The chemical problem at this site is that positive charges and nonpolar side chains lie close together, on a set of strands and the helical surface beside them. A binder has to cover the greasy patches while accommodating arginine, lysine and exposed backbone groups. The target is a ferrous iron transporter FeoA-like domain-containing protein from Clostridia, and the binder is an antibody Fv, examined as a ranked series of variants. All structures and outcomes come from computational prediction and scoring, with no experiment to confirm them.

Target sequence: MKLYEGKIGRTYIVESVLVEQKITRRLEALGVNEQTPITIMNKKGSGTLIIKVRGTRLALGRRIAEGIDMREARPDEWR

Starting design: VH: QVQLVQSGAEVKKPGASVKVSCKGSGYTFADLIMHWVRQAPGQRLEWIGEIIPYNGVTYYNQKFKGRVTLTVDISASTAYMELSSLRSEDTAVYYCAREYFSEDDLRGLDVWGQGTLVTVSS VL: DVVMTQSPLSLPVTPGEPASISCRSSQSLSGEFLVIALNWYLQKPGQSPQLLIYGVSNRASGVPDRFSGSGSGTDFTLKISRVEAEDVGVYYCMQLTQTPLTFGQGTKVEIK

The predicted pose of the binder on its target:
């Protein structure tokens, strides 16, 4: 599923980041890495998604959020 | 009305542990993040960590990692903070505070518990 | 860690006069993809902190319009247009853009 399709209050696991290389590197530096949990905090009427990753709050535009593949966590994956 | 009610004051000796509870009411406990913050006498507020009740994911201030454990009991709408290996500098008022967020609003820490005084003395 | 620095640390005021409190962050809270999450709190003696301003400039529910917040980047300001006796206490800024969440030292506002 795409990150943009996620529900507010839910946490998903990053599988891949499929955007321009410069954007990918910046997101990875901010903690958006494969197998990292992301919690969806808010979705603004503009389509901007507010997420929390490793405790940091990020605002992602729809195009970027549609370029991030997510999966549901397995029951035993949370720490 | 939204409310966070904490357990009562505690007196501990160095090396002991303390566990403070925080019961939430007036909102869906599992929907929002719970934070813990402390304030030593005459000092600024200091963030300890956060827990996401829905899935149990925690983030700790590195200063406390290894000594602090945050947990929740969703059925009791209660969060817990346990701090081990207590020292005199851990004497402080400990607060729980919820982080509010919704489709319309990102308020951050909008409701705080009344505080729990933990005194560590020999 | 983002260090928050308040000025002044003590602010005696005459009722009815304005007050202004500065908060400066060691790193810009305005970065690519970052959410500016800068809040102001009032802690009255013997009480827990209460939210006044969130997201730089938004008043929390029930907060009088004499309180206002502004700023960007590293510089943020809380203003009280006309101080009242009930406004005494310690004011804190806090950033929650990044962990650890960090607070300023506090500004003690008191009536002269």
């Amino acid at each position: 599923m795409k990150l943009y399709e996620g529900k507010i209050g839910r946490t998903y696991i990053v599988e891949s980041v499929l955007v321009e290389q410069k954007i990918t590197r910046r997101l990875e530096a901010l903690g958006v890495n494969e197998q990292t949990p992301i919690t969806i905090m808010n979705k603004k009427g503009s389509g901007t998604l507010i997420i929390k990753v490793r405790g940091t709050r990020l605002a992602l535009g729809r195009r970027i959020a549609e370029g991030i593949d997510m999966r549901e966590a397995r029951p035993d994956e949370w720490r | 009305q939204v409310q966070l009610v904490q357990s009562g004051a505690e007196v501990k000796k160095p090396g002991a542990s303390v566990k403070v509870s925080c019961k939430g009411s007036g909102y869906t406990f599992a929907d929002l993040i719970m934070h813990w913050v402390r304030q030593a006498p005459g000092q600024r507020l200091e963030w300890i960590g956060e827990i996401i009740p829905y899935n149990g994911v925690t983030y700790y201030n590195q200063k406390f990692k290894g000594r602090v454990t945050l947990t929740v009991d969703i059925s009791a709408s209660t969060a817990y903070m346990e701090l081990s290996s207590l020292r005199s500098e851990d004497t402080a008022v400990y607060y729980c505070a919820r982080e509010y967020f919704s489709e319309d609003d990102l308020r951050g820490l909008d409701v705080w518990g009344q505080g729990t005084l933990v005194t560590v003395s020999s | 860690d983002v260090v928050m620095t308040q000025s002044p640390l003590s602010l005696p005021v005459t009722p009815g006069e304005p007050a202004s409190i500065s908060c400066r962050s060691s790193q810009s809270l305005s970065g690519e993809f970052l959410v500016i999450a800068l809040n102001w709190y009032l802690q009255k003696p013997g009480q827990s902190p209460q939210l006044l301003i969130y997201g730089v400039s938004n008043r929390a529910s029930g907060v009088p319009d004499r309180f206002s917040g502004s700023g960007s980047g590293t510089d943020f300001t809380l203003k009280i247009s006309r101080v009242e006796a009930e406004d005494v206490g310690v004011y804190y800024c806090m950033q929650l853009t990044q962990t650890p969440l960090t607070f300023g030292q506090g500004t003690k506002v008191e009536i002269k």

Binder residues carry H: for the heavy chain or L: for the light chain, and target residues have no prefix. Numbering runs sequentially along each chain rather than by an antibody scheme. Each step is compared with the working design, the best variant so far.

Step 1 is L:Phe33Met, in CDR-L1. The phenylalanine lies against Ile23, Arg26, Leu27, Leu30, Leu60 and Ile64, and its backbone hydrogen-bonds to that of Ala59. The score is essentially level, so phenylalanine stays. Methionine keeps the backbone bond and the packing against Arg26, Leu27 and Leu30, which suggests that a flexible nonpolar chain covers enough of this patch.

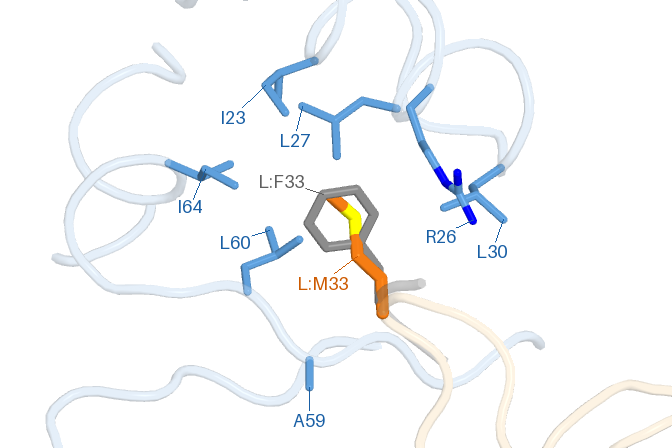
L:Phe33Met is shown with the old side chain in gray, the new one in orange, and target residues including Ile23, Arg26, Leu27 and Leu30 in blue. Only one of the repeated predictions is pictured each time, with dashes for its possible hydrogen bonds; the text follows the consensus of the predictions, so the two can differ.

Step 2 combines L:Leu34Trp + L:Leu96Lys. The first leucine, in CDR-L1, only grazes Leu30, Thr56, Arg57 and Leu58, while the second, in CDR-L3, rests on Arg57. The result is a large predicted loss, and both changes are dropped. The model cannot place this variant reliably, so there are no new contacts to read. Tryptophan may crowd the interface, or lysine may repel Arg57, but the effects cannot be separated.

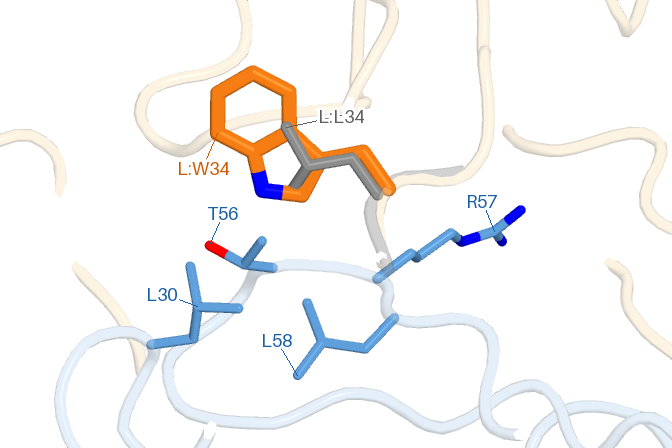
L:Leu34Trp is shown with target Leu30, Thr56, Arg57 and Leu58.

Step 3 makes L:Thr99Ala in CDR-L3, where threonine sits against Gly55 in a target loop. This variant is far superior by the score and becomes the working design. Alanine touches the same glycine, so the contacts do not explain the gain. Possibly a small, unbranched side chain fits more easily against the loop backbone.

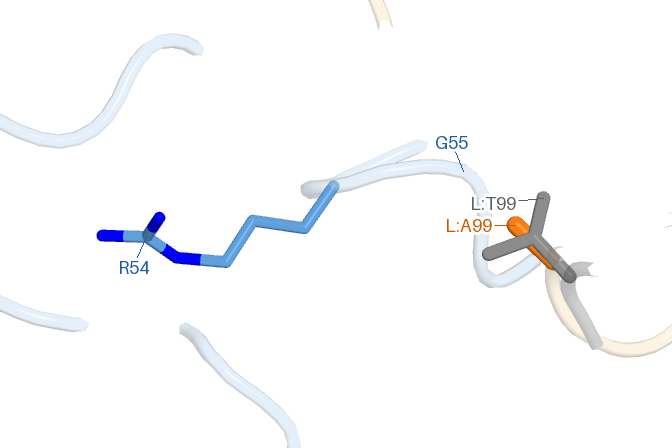
L:Thr99Ala is shown beside target Arg54 and Gly55.

Step 4 is L:Glu32Gln, in CDR-L1. The glutamate forms a salt bridge with Arg26 in the starting model, but now only brushes Arg26 and Leu30. The prediction hardly moves, and glutamate is retained. Glutamine makes a backbone hydrogen bond with Arg26, and the negative charge appears dispensable.

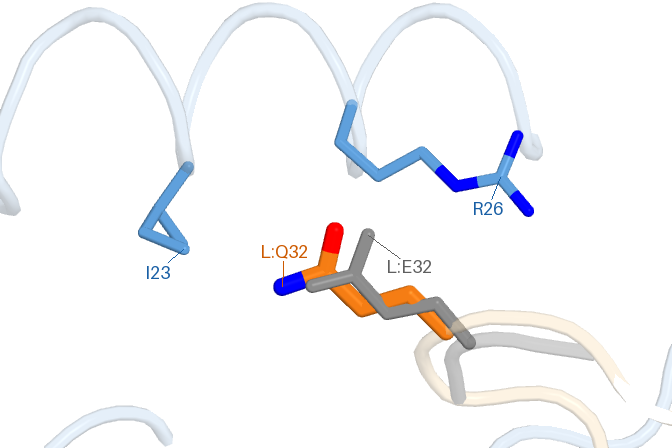
L:Glu32Gln is shown with target Ile23 and Arg26.

Step 5 introduces H:Ile52Ala in CDR-H2, where isoleucine contacts Thr39. The two variants rank about equally, leaving the working design unchanged. Alanine has no stable target contact, and H:Asn55 loses its hydrogen bond to Thr11 and its packing against Trp78. Meanwhile L:Gln98 settles against Thr56. That may compensate, or the lost contacts may contribute little.

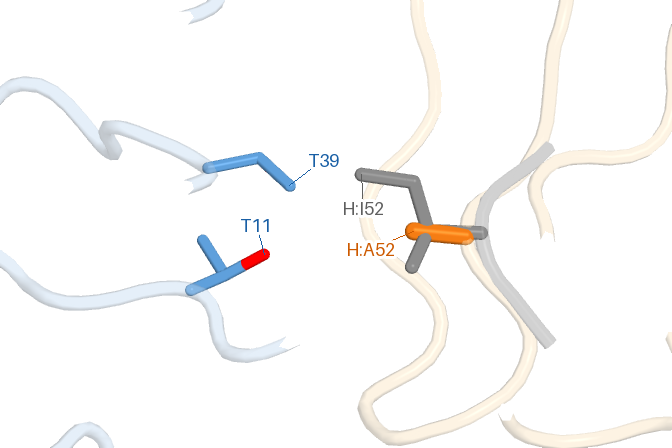
H:Ile52Ala is shown near target Thr11 and Thr39.

Step 6 is L:Gly31Gln, at a CDR-L1 glycine with no consistent hold on the target. The variant is expected to be a stronger binder, and the change is carried forward. Glutamine hydrogen-bonds to Arg26 on the target helix. Its amide can accept a bond from arginine, and reaching that partner probably accounts for the gain.

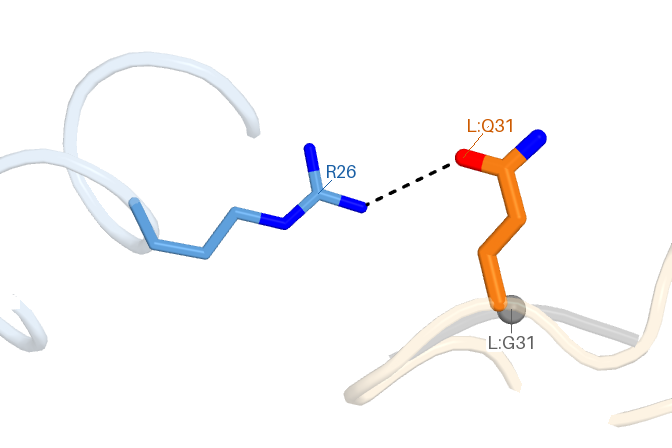
L:Gly31Gln is shown with target Arg26.

Step 7 pairs H:Leu106Met + L:Leu34Val. H:Leu106, in CDR-H3, nestles against Met41, Asn42 and Ile50, while L:Leu34 skims Leu30, Thr56, Arg57 and Leu58. By the score the pair is far inferior, and it is set aside. Methionine keeps the same partners and valine packs against Leu30, but H:Ile33 loses contact with Met41. Altered packing around Met41 is a possible cause, though neither change can be blamed individually.

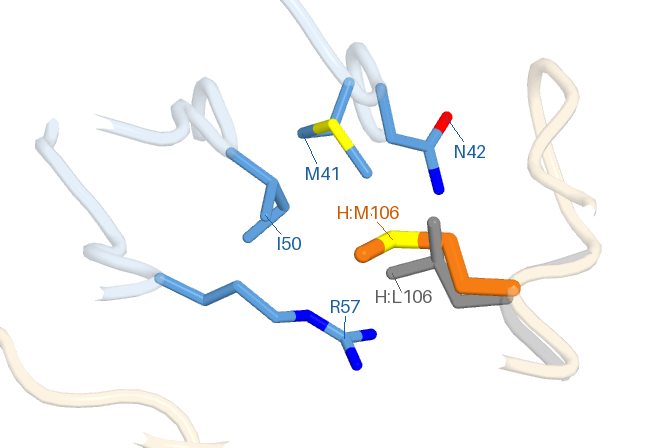
H:Leu106Met is shown among target Met41, Asn42, Ile50 and Arg57.

Step 8 makes H:Phe101Asn in CDR-H3, where the ring spans Ile8, Gly9 and Met41. A large predicted loss follows, so phenylalanine remains. Asparagine reaches only Met41, and H:Leu106 loses its own contact with that residue. A short polar amide is probably a poor substitute for a broad nonpolar face.

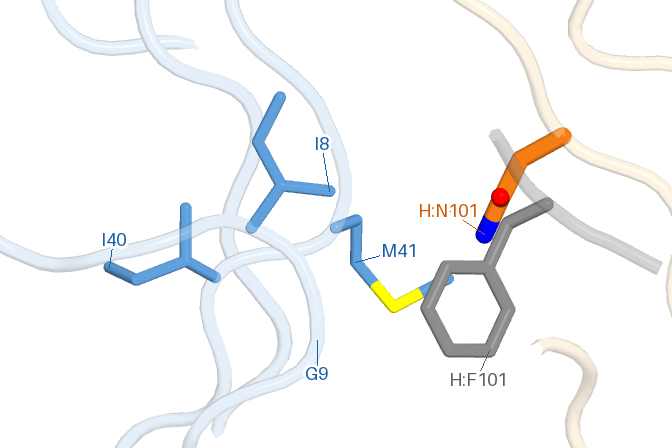
H:Phe101Asn is shown with target Ile8, Gly9, Ile40 and Met41.

Step 9 is L:Gln98His, at a CDR-L3 glutamine in marginal contact with Gly55 and Thr56. The variant is inferior by the score and is not kept. Histidine touches those residues just as lightly, so local contacts offer no explanation. H:Ile33 does come away from Met41, which might reflect a small shift in how the Fv sits.

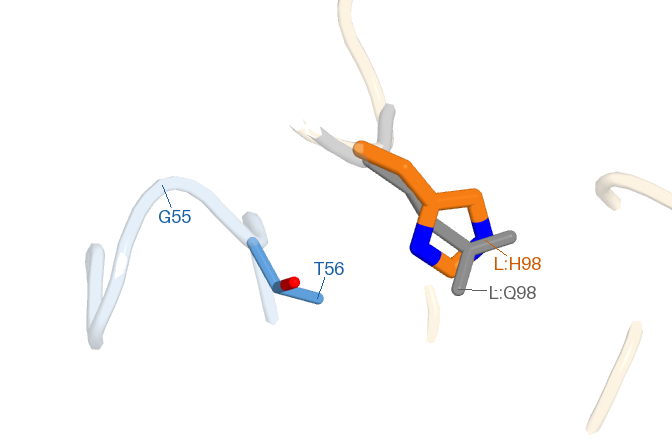
L:Gln98His is shown beside target Gly55 and Thr56.

Step 10 tests H:Phe101Leu, again replacing the ring that covers Ile8, Gly9 and Met41. A weaker binder is expected, and the working design stands. Leucine retains only Met41. Elsewhere, H:Tyr59 gains contact with Gly55 and H:Ile33 loses contact with Lys52. Since leucine and asparagine both give up Ile8 and Gly9, nonpolar character alone seems insufficient without the ring's reach.

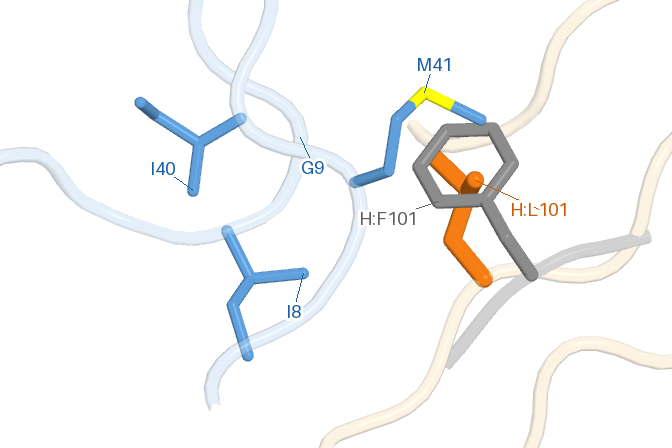
H:Phe101Leu is shown with target Ile8, Gly9, Ile40 and Met41.

Step 11 joins H:Asp105Lys + L:Thr97Tyr. The CDR-H3 aspartate lies at the fringe of Asn42, and the CDR-L3 threonine bonds backbone to backbone with Arg57. The predicted loss is large, and neither change is adopted. Both contacts persist and H:Tyr59 adds one with Gly55, which leaves the result unexplained. Extra positive charge near a basic surface, or the bulk of tyrosine, could be responsible.

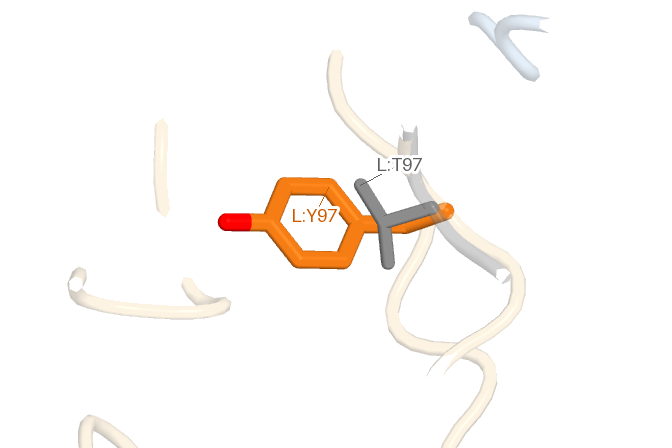
L:Thr97Tyr is shown with no target residue near enough to be drawn.

Step 12 is L:Leu96Gln, replacing the CDR-L3 leucine that leans on Arg57. This gives a predicted loss, so leucine stays. Glutamine still packs against Arg57 and adds a hydrogen bond to it, while H:Phe101 loses Gly9. The new bond may not repay the cost of stripping water from an amide, whereas leucine can cover arginine's hydrocarbon stem without that penalty.

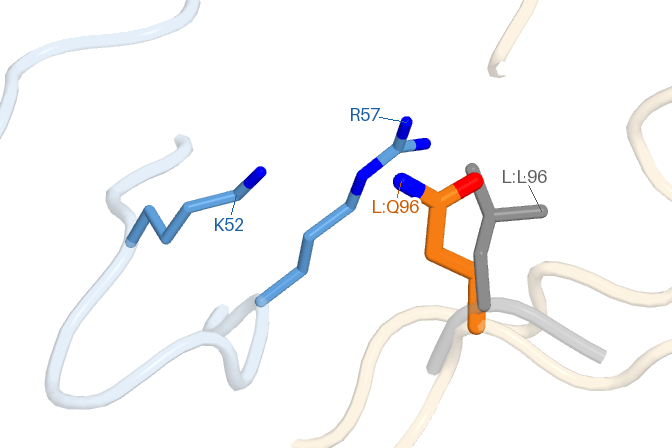
L:Leu96Gln is shown near target Lys52 and Arg57.

Step 13 makes H:Leu106Trp, at the leucine seated on Met41, Asn42 and Ile50. The variant is expected to be a much weaker binder and is discarded. Tryptophan contacts Met41, Ile50 and Arg57 but no longer Asn42. The indole may be too bulky to sit as leucine does, and could disturb the arrangement around Arg57.

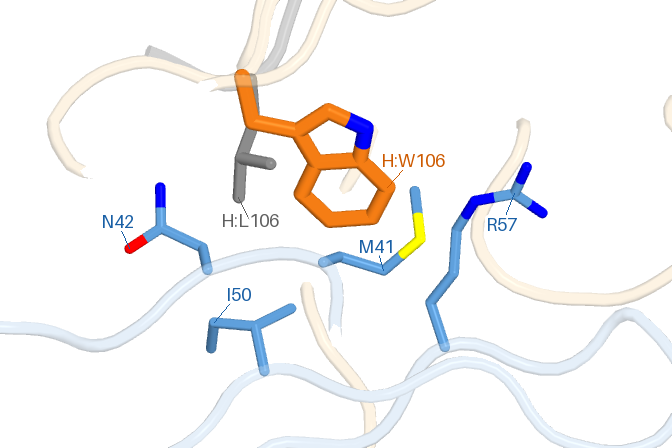
H:Leu106Trp is shown among target Met41, Asn42, Ile50 and Arg57.

Step 14 combines H:Tyr54Ala + L:Val35Met. The CDR-H2 tyrosine rests against Arg10. The CDR-L1 valine contacts Ile50, Arg57, Leu58 and Ala59, and its backbone bonds to that of Arg57. Together the changes give a predicted gain, and both enter the working design. Alanine makes no lasting target contact, while methionine preserves all of valine's. The longer chain may fill the space over the strands better, or removing tyrosine may relieve an awkward fit, but no variant isolates either effect.

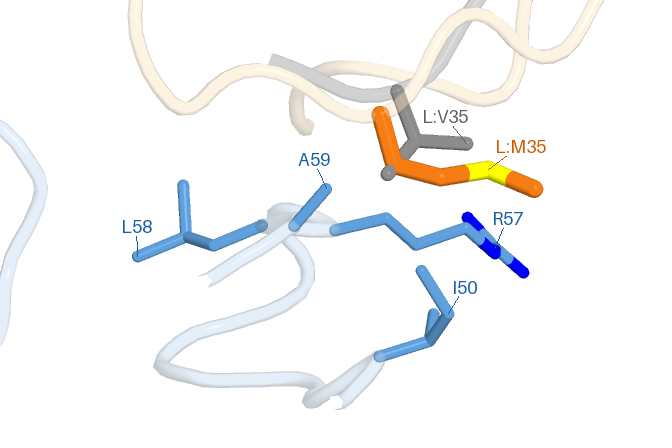
L:Val35Met is shown with target Ile50, Arg57, Leu58 and Ala59.

Step 15 applies L:Glu32Gln to this new background, in which glutamate has a backbone hydrogen bond with Arg26. The outcome is neutral, and glutamate stays. Glutamine keeps that bond, again suggesting that the charge matters little.

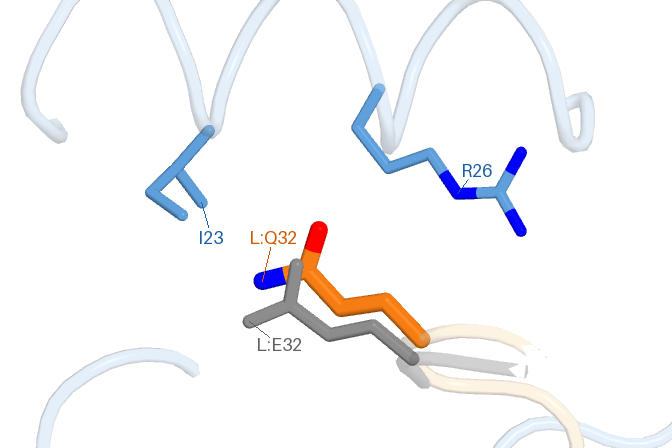
L:Glu32Gln is shown beside target Ile23 and Arg26.

Step 16 applies H:Phe101Leu to the same background, where the ring still meets Ile8, Gly9 and Met41. The variant is far inferior by the score and is rejected. Leucine again holds only Met41. H:Glu103 picks up Ile8, while H:Glu50 loses its packing against Lys52. The neighboring residue apparently cannot make up for the missing ring.

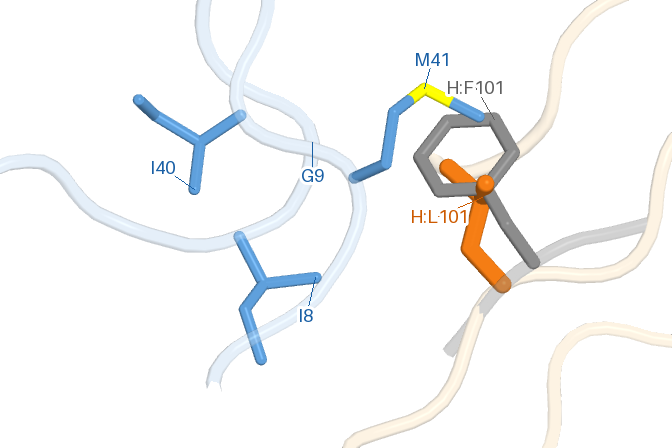
H:Phe101Leu is shown near target Ile8, Gly9, Ile40 and Met41.

The best design overall is the working design from step 14, carrying H:Tyr54Ala + L:Gly31Gln + L:Val35Met + L:Thr99Ala. It is far superior to the start by the score, and its interface is predicted with confidence.

Final design: VH: QVQLVQSGAEVKKPGASVKVSCKGSGYTFADLIMHWVRQAPGQRLEWIGEIIPANGVTYYNQKFKGRVTLTVDISASTAYMELSSLRSEDTAVYYCAREYFSEDDLRGLDVWGQGTLVTVSS VL: DVVMTQSPLSLPVTPGEPASISCRSSQSLSQEFLMIALNWYLQKPGQSPQLLIYGVSNRASGVPDRFSGSGSGTDFTLKISRVEAEDVGVYYCMQLTQAPLTFGQGTKVEIK

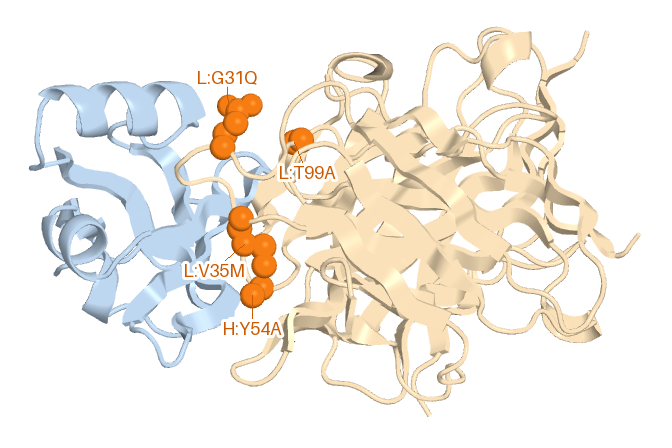
The whole final complex is shown with the target in pale blue, the binder in pale orange, and side chains that differ from the start as orange spheres.

Against this target, the predictions favor well-fitted nonpolar side chains supported by polar bonds. In CDR-H3, they prefer the aromatic ring of H:Phe101 across Ile8, Gly9 and Met41, and the moderate size of H:Leu106 against Met41, Asn42 and Ile50. In the light chain, they favor leucine at L:96 against Arg57, a small alanine at L:99 beside Gly55, and glutamine at L:31 to hydrogen-bond with Arg26. Phenylalanine or methionine serves at L:33 on the helical patch, while methionine at L:35 is supported only together with alanine at H:54.

The modelled interface also retains salt bridges from H:Glu50 to Lys52 and from H:Glu99 to Lys52 and Arg57, along with backbone bonds to Asn42, Arg57 and Ala59, though no step tests their worth directly. There is latitude for glutamine at L:32 and alanine at H:52. The predictions argue against smaller, nonaromatic residues at H:101, tryptophan at H:106, polar replacements at L:96 and histidine at L:98. They also disfavor the tested pairs involving L:34 and the pair H:Asp105Lys + L:Thr97Tyr, without showing which member carries the cost.